# Fitting a nanobody to a bacterial cysteine methyltransferase

A surface that mixes charged and oily side chains poses a chemical problem: a binder must shield the oily groups from water without leaving buried charges unpartnered. This site on a bacterial cysteine methyltransferase presented such a mixture, with glutamates and lysines beside leucines and isoleucines on helices, next to a loop rich in serine and threonine. All structures and outcomes here were computed rather than measured, so every statement about binding is a prediction from a modeled interface.

Target sequence: MDRAQFYKEVYSITKEIPYGNVFTYGKIAQLIGNPQYSRMVGQALSYAPKEEDLPCHRVVNSQGRLVPSWQKQKELLEKEGITFKRNGCVNMSKHLWDITGSLTSTIGISPTSATWQ

Starting nanobody: QVQLVESGGALVQPGGSLRLSCAASGFTFGVLFERWYRQAPGKEREWVAYIGISPGNTSYEDSVKGRFTISRDDARNTVYLQMNSLKPEDTAVYYCAKIYLGPDGSVFESWGQGTQVTVSS

Folding the sequences together gives this model.
């Protein structure tokens, strides 16, 4: 996968993160096909000036830690109703995006995986 | 196992239009996003277009931007690639791919068999 395509995919996934939710560098990297690329996800987001609409502030690490040098990130998240633990990390149990809940129900249902109710 | 079937490939003259379809059959579990790729003779497969969970979340390879449009019909489980202003360099086998989640959160990718697009005089 070339670097330009990787950056475009990072930006496309980042756009999907709903208002009031967060996602992680590691999960974005996993969706692109390699969880070892989480540092490269952070790099891609740091170069996103041409896409000022991107909700980069909604991307945190796996523990919910914000970018230390980006003080405005916390303010942006608080405006969306994001809550924080005492240690300054996002309350991930409440705010981590459940991407499965954003998927459409019309794509098909596996009989072996479906709930009977 | 998800099976993807592309259709709509044909022989067309330069400047013509085609619409490719990618229909899913079998069982899917939480589709995340879909991509179109193409592979010209003697070349590596290249990414063409992407559509995310939201229908308006699209991206295109620079050489097709403005000419190709990816869209999705969730009711039909079908993704389309509308190709306009076709050029000889668009000649390729076009593949669709779907990214989806398994029940355990694993990420899977499924590919179709491809559909041939030929643009020549």
């Amino acid at each position: 996968m070339d670097r330009a395509q990787f950056y475009k995919e990072v930006y496309s996934i980042t756009k999907e993160i709903p208002y009031g939710n967060v996602f992680t560098y590691g999960k974005i990297a996993q969706l692109i096909g390699n969880p070892q690329y989480s540092r490269m996800v952070g790099q891609a987001l740091s170069y996103a000036p041409k896409e000022e609409d991107l909700p980069c502030h909604r991307v945190v690490n796996s523990q919910g830690r914000l970018v230390p040098s980006w003080q405005k990130q916390k303010e942006l998240l608080e405006k969306e109703g994001i809550t924080f633990k005492r240690n300054g990390c996002v309350n991930m149990s409440k705010h981590l995006w459940d991407i499965t809940g954003s998927l459409t129900s019309t794509i098909g249902i596996s009989p072996t995986s479906a709930t009977w109710q | 196992q998800v099976q993807l079937v592309e259709s709509g490939g044909a022989l067309v003259q330069p400047g013509g239009s085609l619409r490719l379809s990618c229909a899913a059959s079998g069982f899917t579990f939480g589709v995340l996003f879909e991509r179109w790729y193409r592979q010209a003779p003697g070349k590596e497969r290249e990414w063409v277009a992407y559509i995310g969970i939201s229908p308006g979340n699209t991206s295109y390879e620079d050489s097709v931007k403005g000419r190709f449009t990816i869209s999705r019909d969730d009711a039909r489980n079908t993704v389309y690639l509308q190709m306009n202003s076709l050029k000889p360099e668009d000649t390729a086998v076009y593949y669709c791919a779907k990214i989806y989640l398994g029940p355990d959160g694993s990420v899977f990718e499924s590919w179709g068999q491809g559909t041939q697009v030929t643009v020549s005089s």

Residues are numbered sequentially along each chain, without an antibody numbering scheme. Every mutation was in the binder, and each mutant was built from and compared with the best design so far, called the reference.

## 1. Gly56Ser

Gly56Ser was computed to be neutral, and the starting design remained the reference. Neither glycine nor serine at this CDR2 position kept a steady contact with the target. The binder shifted, but the added hydroxyl found no lasting partner across the interface.

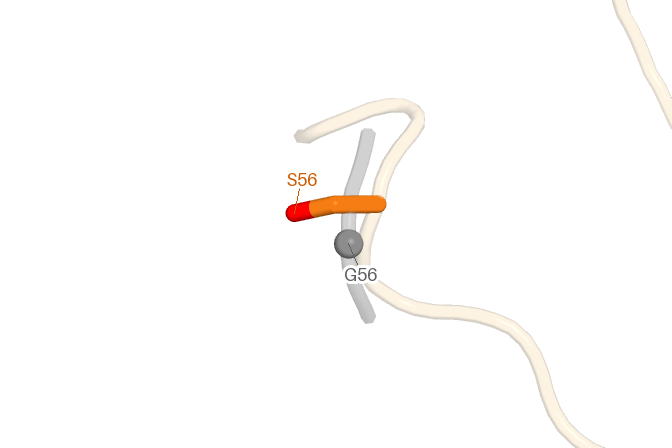
Gly56Ser is shown with the old side chain gray and the new one orange; target residues, blue in close-ups, are too distant to appear here. Here and below, any dashes link polar atoms that lie close in one sampled model; some don't hold up in repeat predictions, and the text doesn't count them.

## 2. Arg35Gly

Arg35Gly was computed to be strongly unfavorable and was discarded. The CDR1 arginine had formed a salt bridge with target Glu9, whereas the mutant could not be placed reliably on the target. Glycine removes the whole side chain and loosens the backbone, so lost bulk or rigidity may have mattered as much as charge.

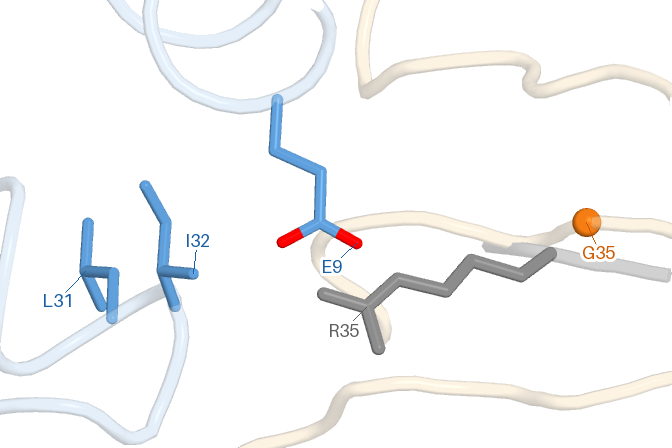
Arg35Gly is shown beside target Glu9, Leu31 and Ile32.

## 3. Phe33Arg + Asn57Ser

Together, Phe33Arg + Asn57Ser were computed to be unfavorable, leaving the reference unchanged. Binder Phe33 had packed against target Ile13, while binder Asn57 had hydrogen-bonded to target Ser12 and Glu16. No dependable binding geometry emerged. Putting charge against a hydrophobic residue or shortening the polar side chain could each have been responsible.

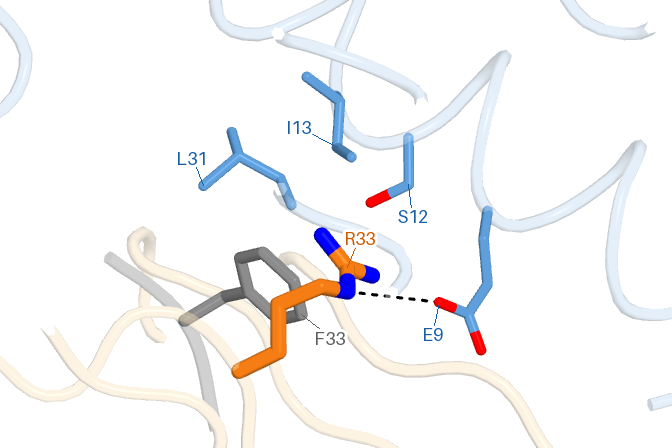
Phe33Arg is shown with target Glu9, Ser12, Ile13 and Leu31.

## 4. Phe27Tyr + Arg35Lys

The computed effect of Phe27Tyr + Arg35Lys was negligible, and neither was kept. Lysine preserved the salt bridge to target Glu9, suggesting that arginine itself was not essential. As the binder shifted, its position 27 lost a faint contact with target Ile109, and its Leu32 left target Leu31.

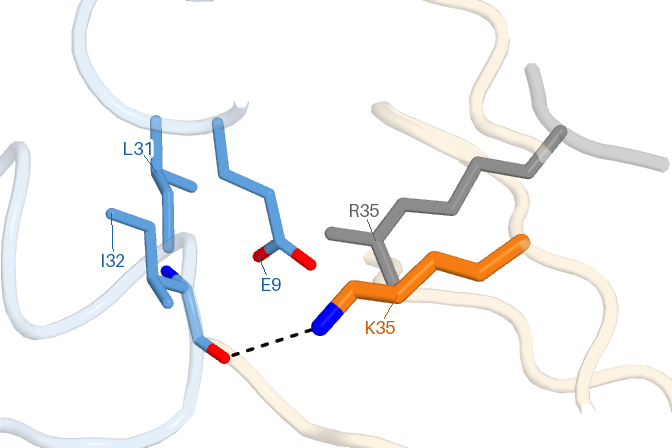
Arg35Lys is shown near target Glu9, Leu31 and Ile32.

## 5. Leu101Ile

Leu101Ile was computed to be favorable, and this mutant became the reference. The CDR3 leucine had only grazed target Ile99 and Thr100, whereas isoleucine packed against Thr100. Elsewhere, binder Phe29 gained packing with target Ile109, and hydrogen bonds formed from binder Arg35 to the target Ile32 backbone and from binder Asn57 to target Ser12. Isoleucine branches closer to the backbone than its isomer leucine, so the benefit probably came from shape.

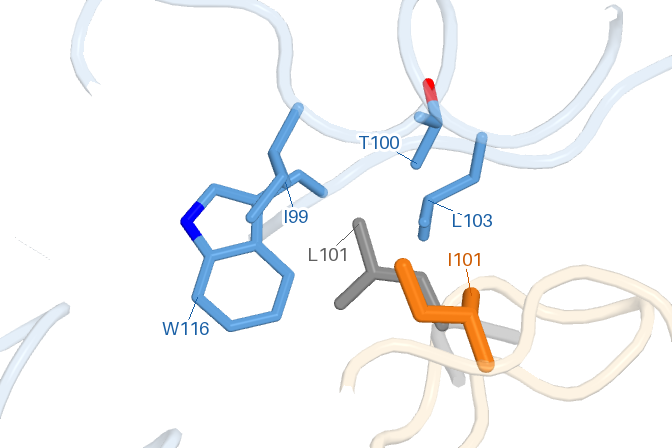
Leu101Ile is shown among target Ile99, Thr100, Leu103 and Trp116.

## 6. Tyr50Lys + Ser59Asn + Pro103Phe

The combination Tyr50Lys + Ser59Asn + Pro103Phe was computed to be highly unfavorable and was dropped. Binder Tyr50 had lain against target Glu9 and Ser12, and binder Ser59 had hydrogen-bonded to that serine. Binder Pro103 had no stable contact. The mutant's placement was uncertain, perhaps because packing on the helix was disrupted, although replacing proline could also have reshaped CDR3.

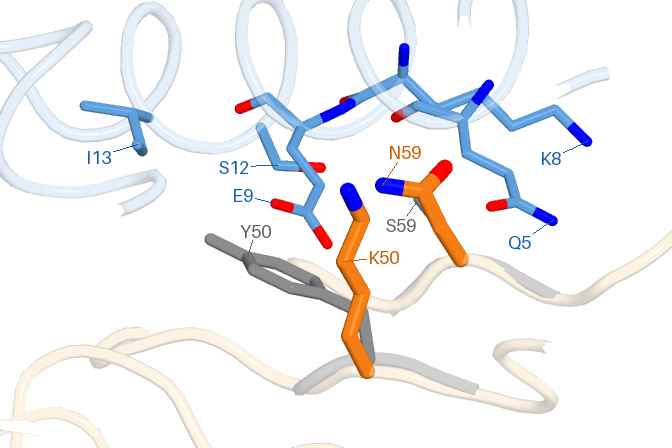
Tyr50Lys and Ser59Asn are laid onto the earlier design's pose beside target Gln5, Lys8, Glu9, Ser12 and Ile13.

## 7. Gly30Asp

Gly30Asp made no appreciable computed difference, so the reference stood. Aspartate packed against target Leu103, which glycine had only brushed. Binder Ser59 gained contact with target Lys8, but binder Phe27 lost its packing with target Ile109. These gains and losses may have offset each other.

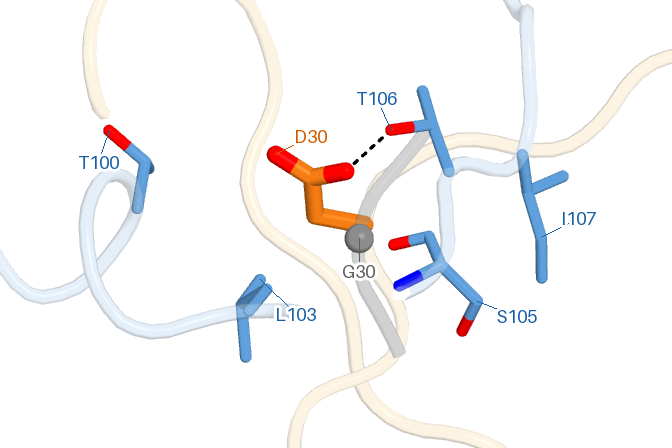
Gly30Asp is shown with the old binder laid onto the new pose, near target Thr100, Leu103, Ser105, Thr106 and Ile107.

## 8. Phe29Trp + Ile99Trp

Phe29Trp + Ile99Trp was computed to be unfavorable and was not retained. Binder Phe29 had rested on target Ile109, and binder Ile99 had lightly touched target Leu31. With both enlarged, no convincing complex emerged. Crowding was a plausible cause, but neither tryptophan could be singled out.

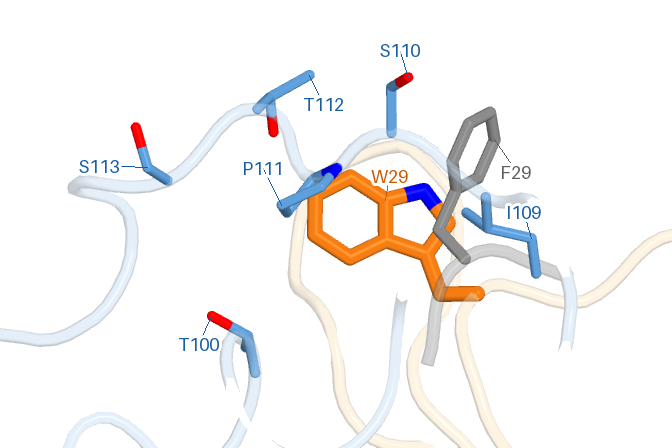
Phe29Trp is shown with target Thr100 and the stretch from Ile109 to Ser113.

## 9. Ser54Arg

For Ser54Arg, the computed result was unfavorable, and serine stayed. It had hydrogen-bonded to target Glu16 through both backbone and side chain. Arginine kept the backbone bond and reached the backbones of target Lys15 and Glu16, but formed no salt bridge. The binder moved, and its Phe27 and Phe29 lost their packing with target Ile109. A short hydroxyl apparently suited this glutamate better than a long side chain of opposite charge.

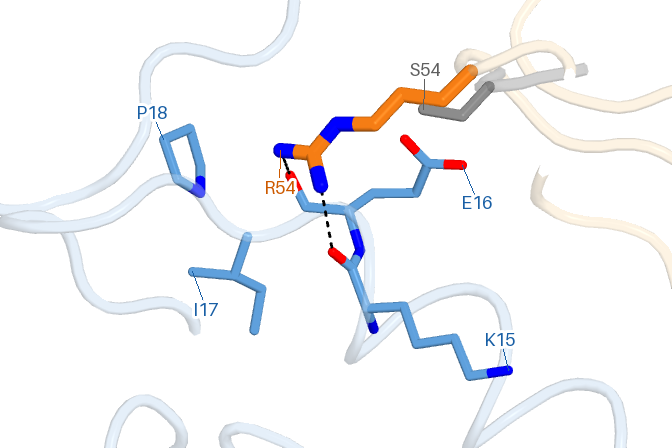
Ser54Arg is shown beside target Lys15, Glu16, Ile17 and Pro18.

## 10. Leu32Val + Asn57Ser + Pro103Ser

Leu32Val + Asn57Ser + Pro103Ser was computed to be unfavorable and was set aside. Binder Leu32 had contacted target Leu31, Ile99 and Leu103, binder Asn57 had bonded to target Ser12 and Glu16, and the proline had no steady partner. The mutant lacked a reliable orientation. Shorter side chains may have fallen short of either patch, but their effects could not be separated.

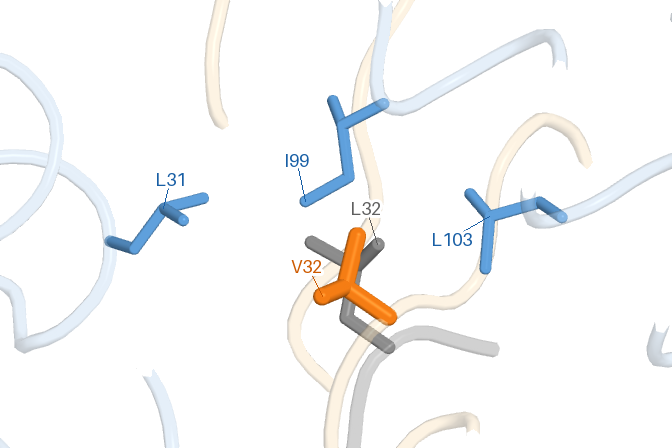
Leu32Val is shown with target Leu31, Ile99 and Leu103.

## 11. Ile101His

Ile101His was computed to be unfavorable by a wide margin, so isoleucine remained. It had packed against target Thr100, while the histidine mutant gave no trustworthy arrangement to inspect. A flat, polar ring probably fitted poorly where a compact aliphatic group had sat.

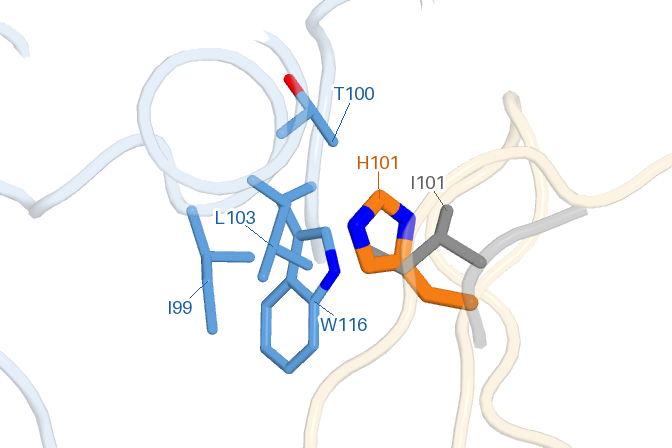
Ile101His is shown among target Ile99, Thr100, Leu103 and Trp116.

## 12. Thr28Asp + Phe33Val

The pair Thr28Asp + Phe33Val was computed to be unfavorable and was not adopted. Binder position 28 only skimmed the target loop before and after. Binder Phe33 had packed against target Ile13 and Leu31, but valine scarcely reached Leu31. The binder shifted, bringing its Lys65 near the like charge of target Lys8. Lost aromatic packing seemed the likelier cause, though it was not isolated.

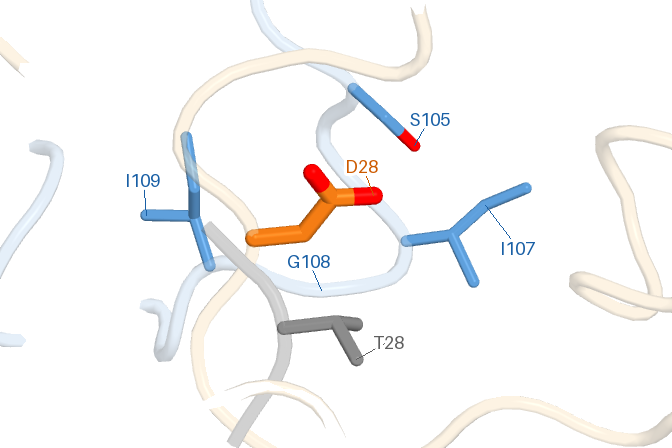
Thr28Asp is shown near target Ser105, Ile107, Gly108 and Ile109.

## 13. Thr28Asp + Ile99Arg + Val107Leu

Thr28Asp + Ile99Arg + Val107Leu was computed to be favorable, and all three entered the reference. Binder Arg99 replaced a glancing contact with hydrogen bonds to the backbones of target Gln30 and Leu31. Binder Leu107 packed against both residues, where valine had reached only Gln30, while binder Asp28 remained peripheral. Arginine is a good donor to backbone carbonyls, and the CDR3 gains together may have outweighed packing lost at target Ile13 and Ile109.

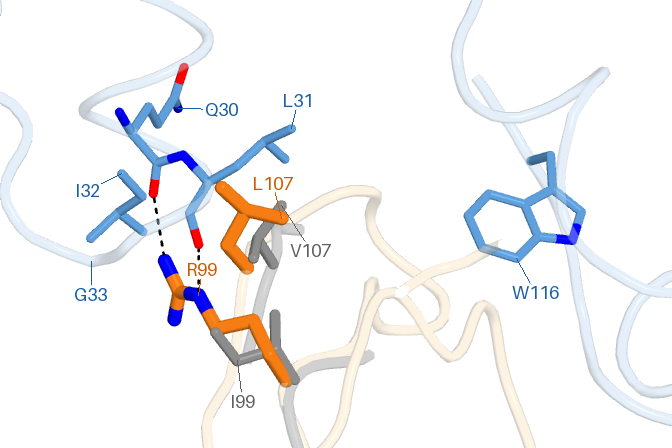
Val107Leu and Ile99Arg are shown with target Gln30, Leu31, Ile32, Gly33 and Trp116.

## 14. Ser54Ala + Ser59Thr + Ile101Phe

Ser54Ala + Ser59Thr + Ile101Phe was computed to be markedly unfavorable, and the reference held. Alanine kept the backbone bond to target Glu16 but lost the side-chain bond. Threonine still bonded to target Ser12 and added packing with target Lys8. Binder position 101 moved from target Trp116 to Leu31 and Thr100 as the complex rearranged. The missing hydroxyl or the bulkier ring could have caused the decline.

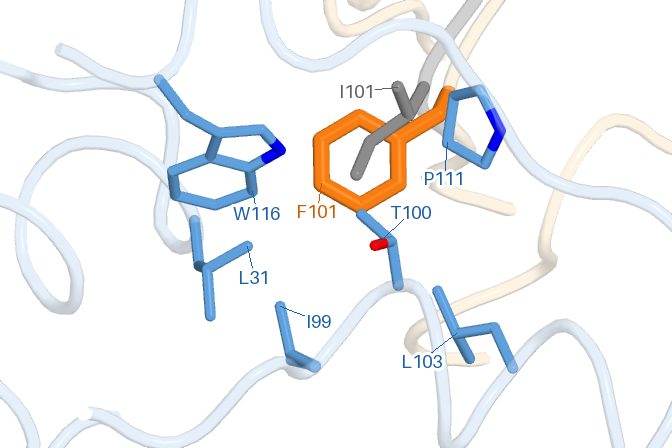
Ile101Phe is shown amid target Leu31, Ile99, Thr100, Leu103, Pro111 and Trp116.

## 15. Ser54Asp

On its own, Ser54Asp was computed to be strongly unfavorable and was rejected. The hydrogen bonds to target Glu16 gave way to a marginal contact, and binder Tyr50 and Asn57 lost packing with target Glu9 and Ser12, respectively. Charged aspartate cannot donate a side-chain hydrogen bond, and it probably repelled the glutamate too.

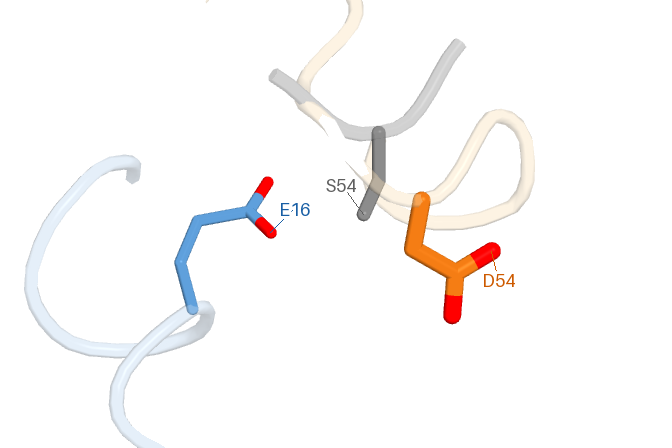
Ser54Asp is shown beside target Glu16.

## 16. Phe27Val + Phe29Val

The computed outcome of Phe27Val + Phe29Val was unfavorable, so both rings stayed. Neither had a persistent target contact in this reference. Binder Val27 merely brushed target Ile107, and binder Val29 grazed target Ser105, Ser110 and Thr112. These contacts did not explain the decline.

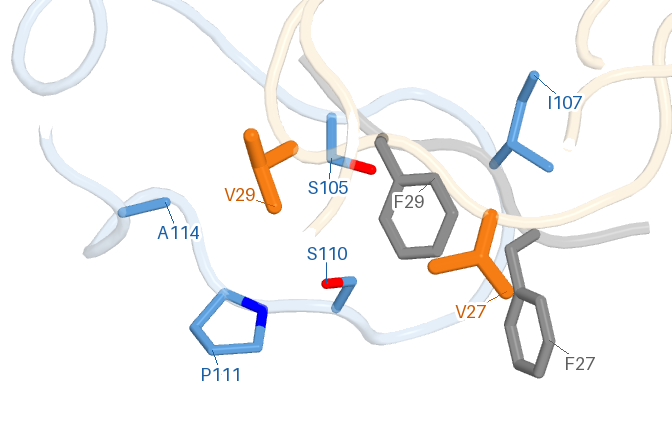
Phe29Val and Phe27Val are shown with the old binder laid onto the new pose, near target Ser105, Ile107, Ser110, Pro111 and Ala114.

## 17. Phe29Ser + Arg35Phe

Phe29Ser + Arg35Phe was computed to be favorable and became the reference. Binder position 29 had no steady contact in either form. Binder Phe35 packed against target Glu9, giving up arginine's salt bridge to it and hydrogen bond to the target Ile32 backbone.

The binder also repositioned: its Val2 met target Ile107, its Asp28 hydrogen-bonded to target Ser105, and its Val31 paired backbone to backbone with target Thr104. This engagement of the loop may have outweighed the losses, which included binder Ile53's backbone bond to target Glu16. Neither mutation could be credited alone.

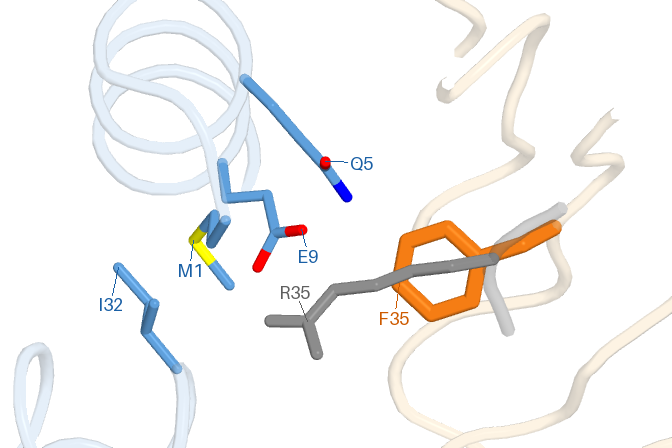
Arg35Phe is shown with target Met1, Gln5, Glu9 and Ile32.

## 18. Phe27Trp

Phe27Trp was computed to be highly unfavorable and was not carried forward. Phenylalanine had packed against target Ile109, and tryptophan extended that packing to target Gly108 and Ser110. The broader contact did not account for the result, although the larger ring might have strained the local fit.

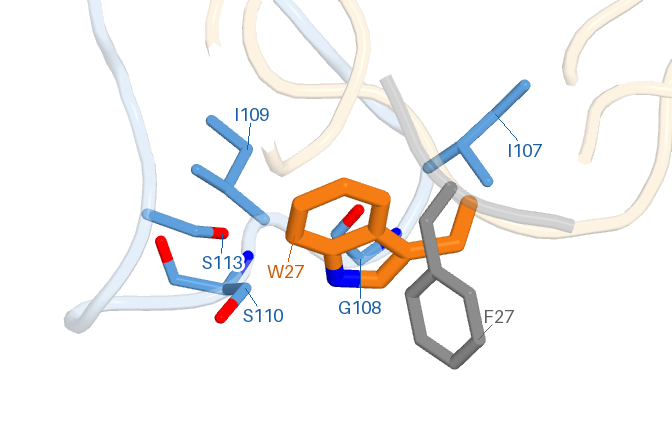
Phe27Trp is shown beside target Ile107, Gly108, Ile109, Ser110 and Ser113.

## The final design

The best design overall was mutant 17, computed to be far more favorable than the start. It carried Thr28Asp + Phe29Ser + Arg35Phe + Ile99Arg + Leu101Ile + Val107Leu, and its interface was predicted with moderate confidence. Here binder Arg99 formed a salt bridge with target Glu9, possibly taking over the former role of binder Arg35.

Final sequence: QVQLVESGGALVQPGGSLRLSCAASGFDSGVLFEFWYRQAPGKEREWVAYIGISPGNTSYEDSVKGRFTISRDDARNTVYLQMNSLKPEDTAVYYCAKRYIGPDGSLFESWGQGTQVTVSS

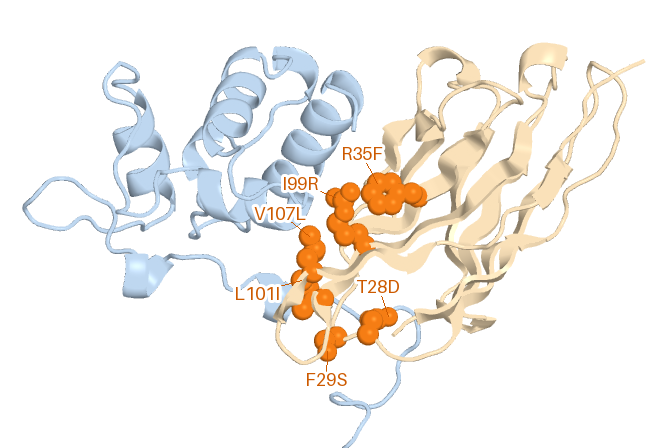
The whole final complex is shown with the target pale blue, the binder pale orange and side chains that differ from the start as orange spheres.

## What this target wants from a binder

At target Ser12 and Glu16, the predictions favored compact, neutral hydrogen-bonding partners, namely binder Ser54 and Asn57. The evidence was firmer for serine, since asparagine was changed only in combination. Along the same helix, the preferred design placed aromatic binder residues Phe33, Phe35, Trp47 and Tyr50 over the target stretch from Gln5 to Ile13.

Around target Leu31, Ile99 and Leu103, the predictions favored aliphatic packing from binder Leu32, Ile53 and Leu107. Isoleucine was preferred at binder position 101, although it was not among the final contacts. Every reference supplied an arginine for target Glu9, finally Arg99. The target loop was held by hydrophobic binder Val2 and Phe27 and by hydrogen bonds from binder Asp28, Lys98 and the Val31 backbone.

Single mutations in the binder argued against aspartate or arginine at 54, glycine at 35, histidine at 101 and tryptophan at 27. Combined mutants suggested, less directly, avoiding a shorter side chain at 32 or the loss of the rings at 33 and 50. Overall, the predictions favored matched shape and well-placed hydrogen bonds, and extra bulk or contact did not reliably help.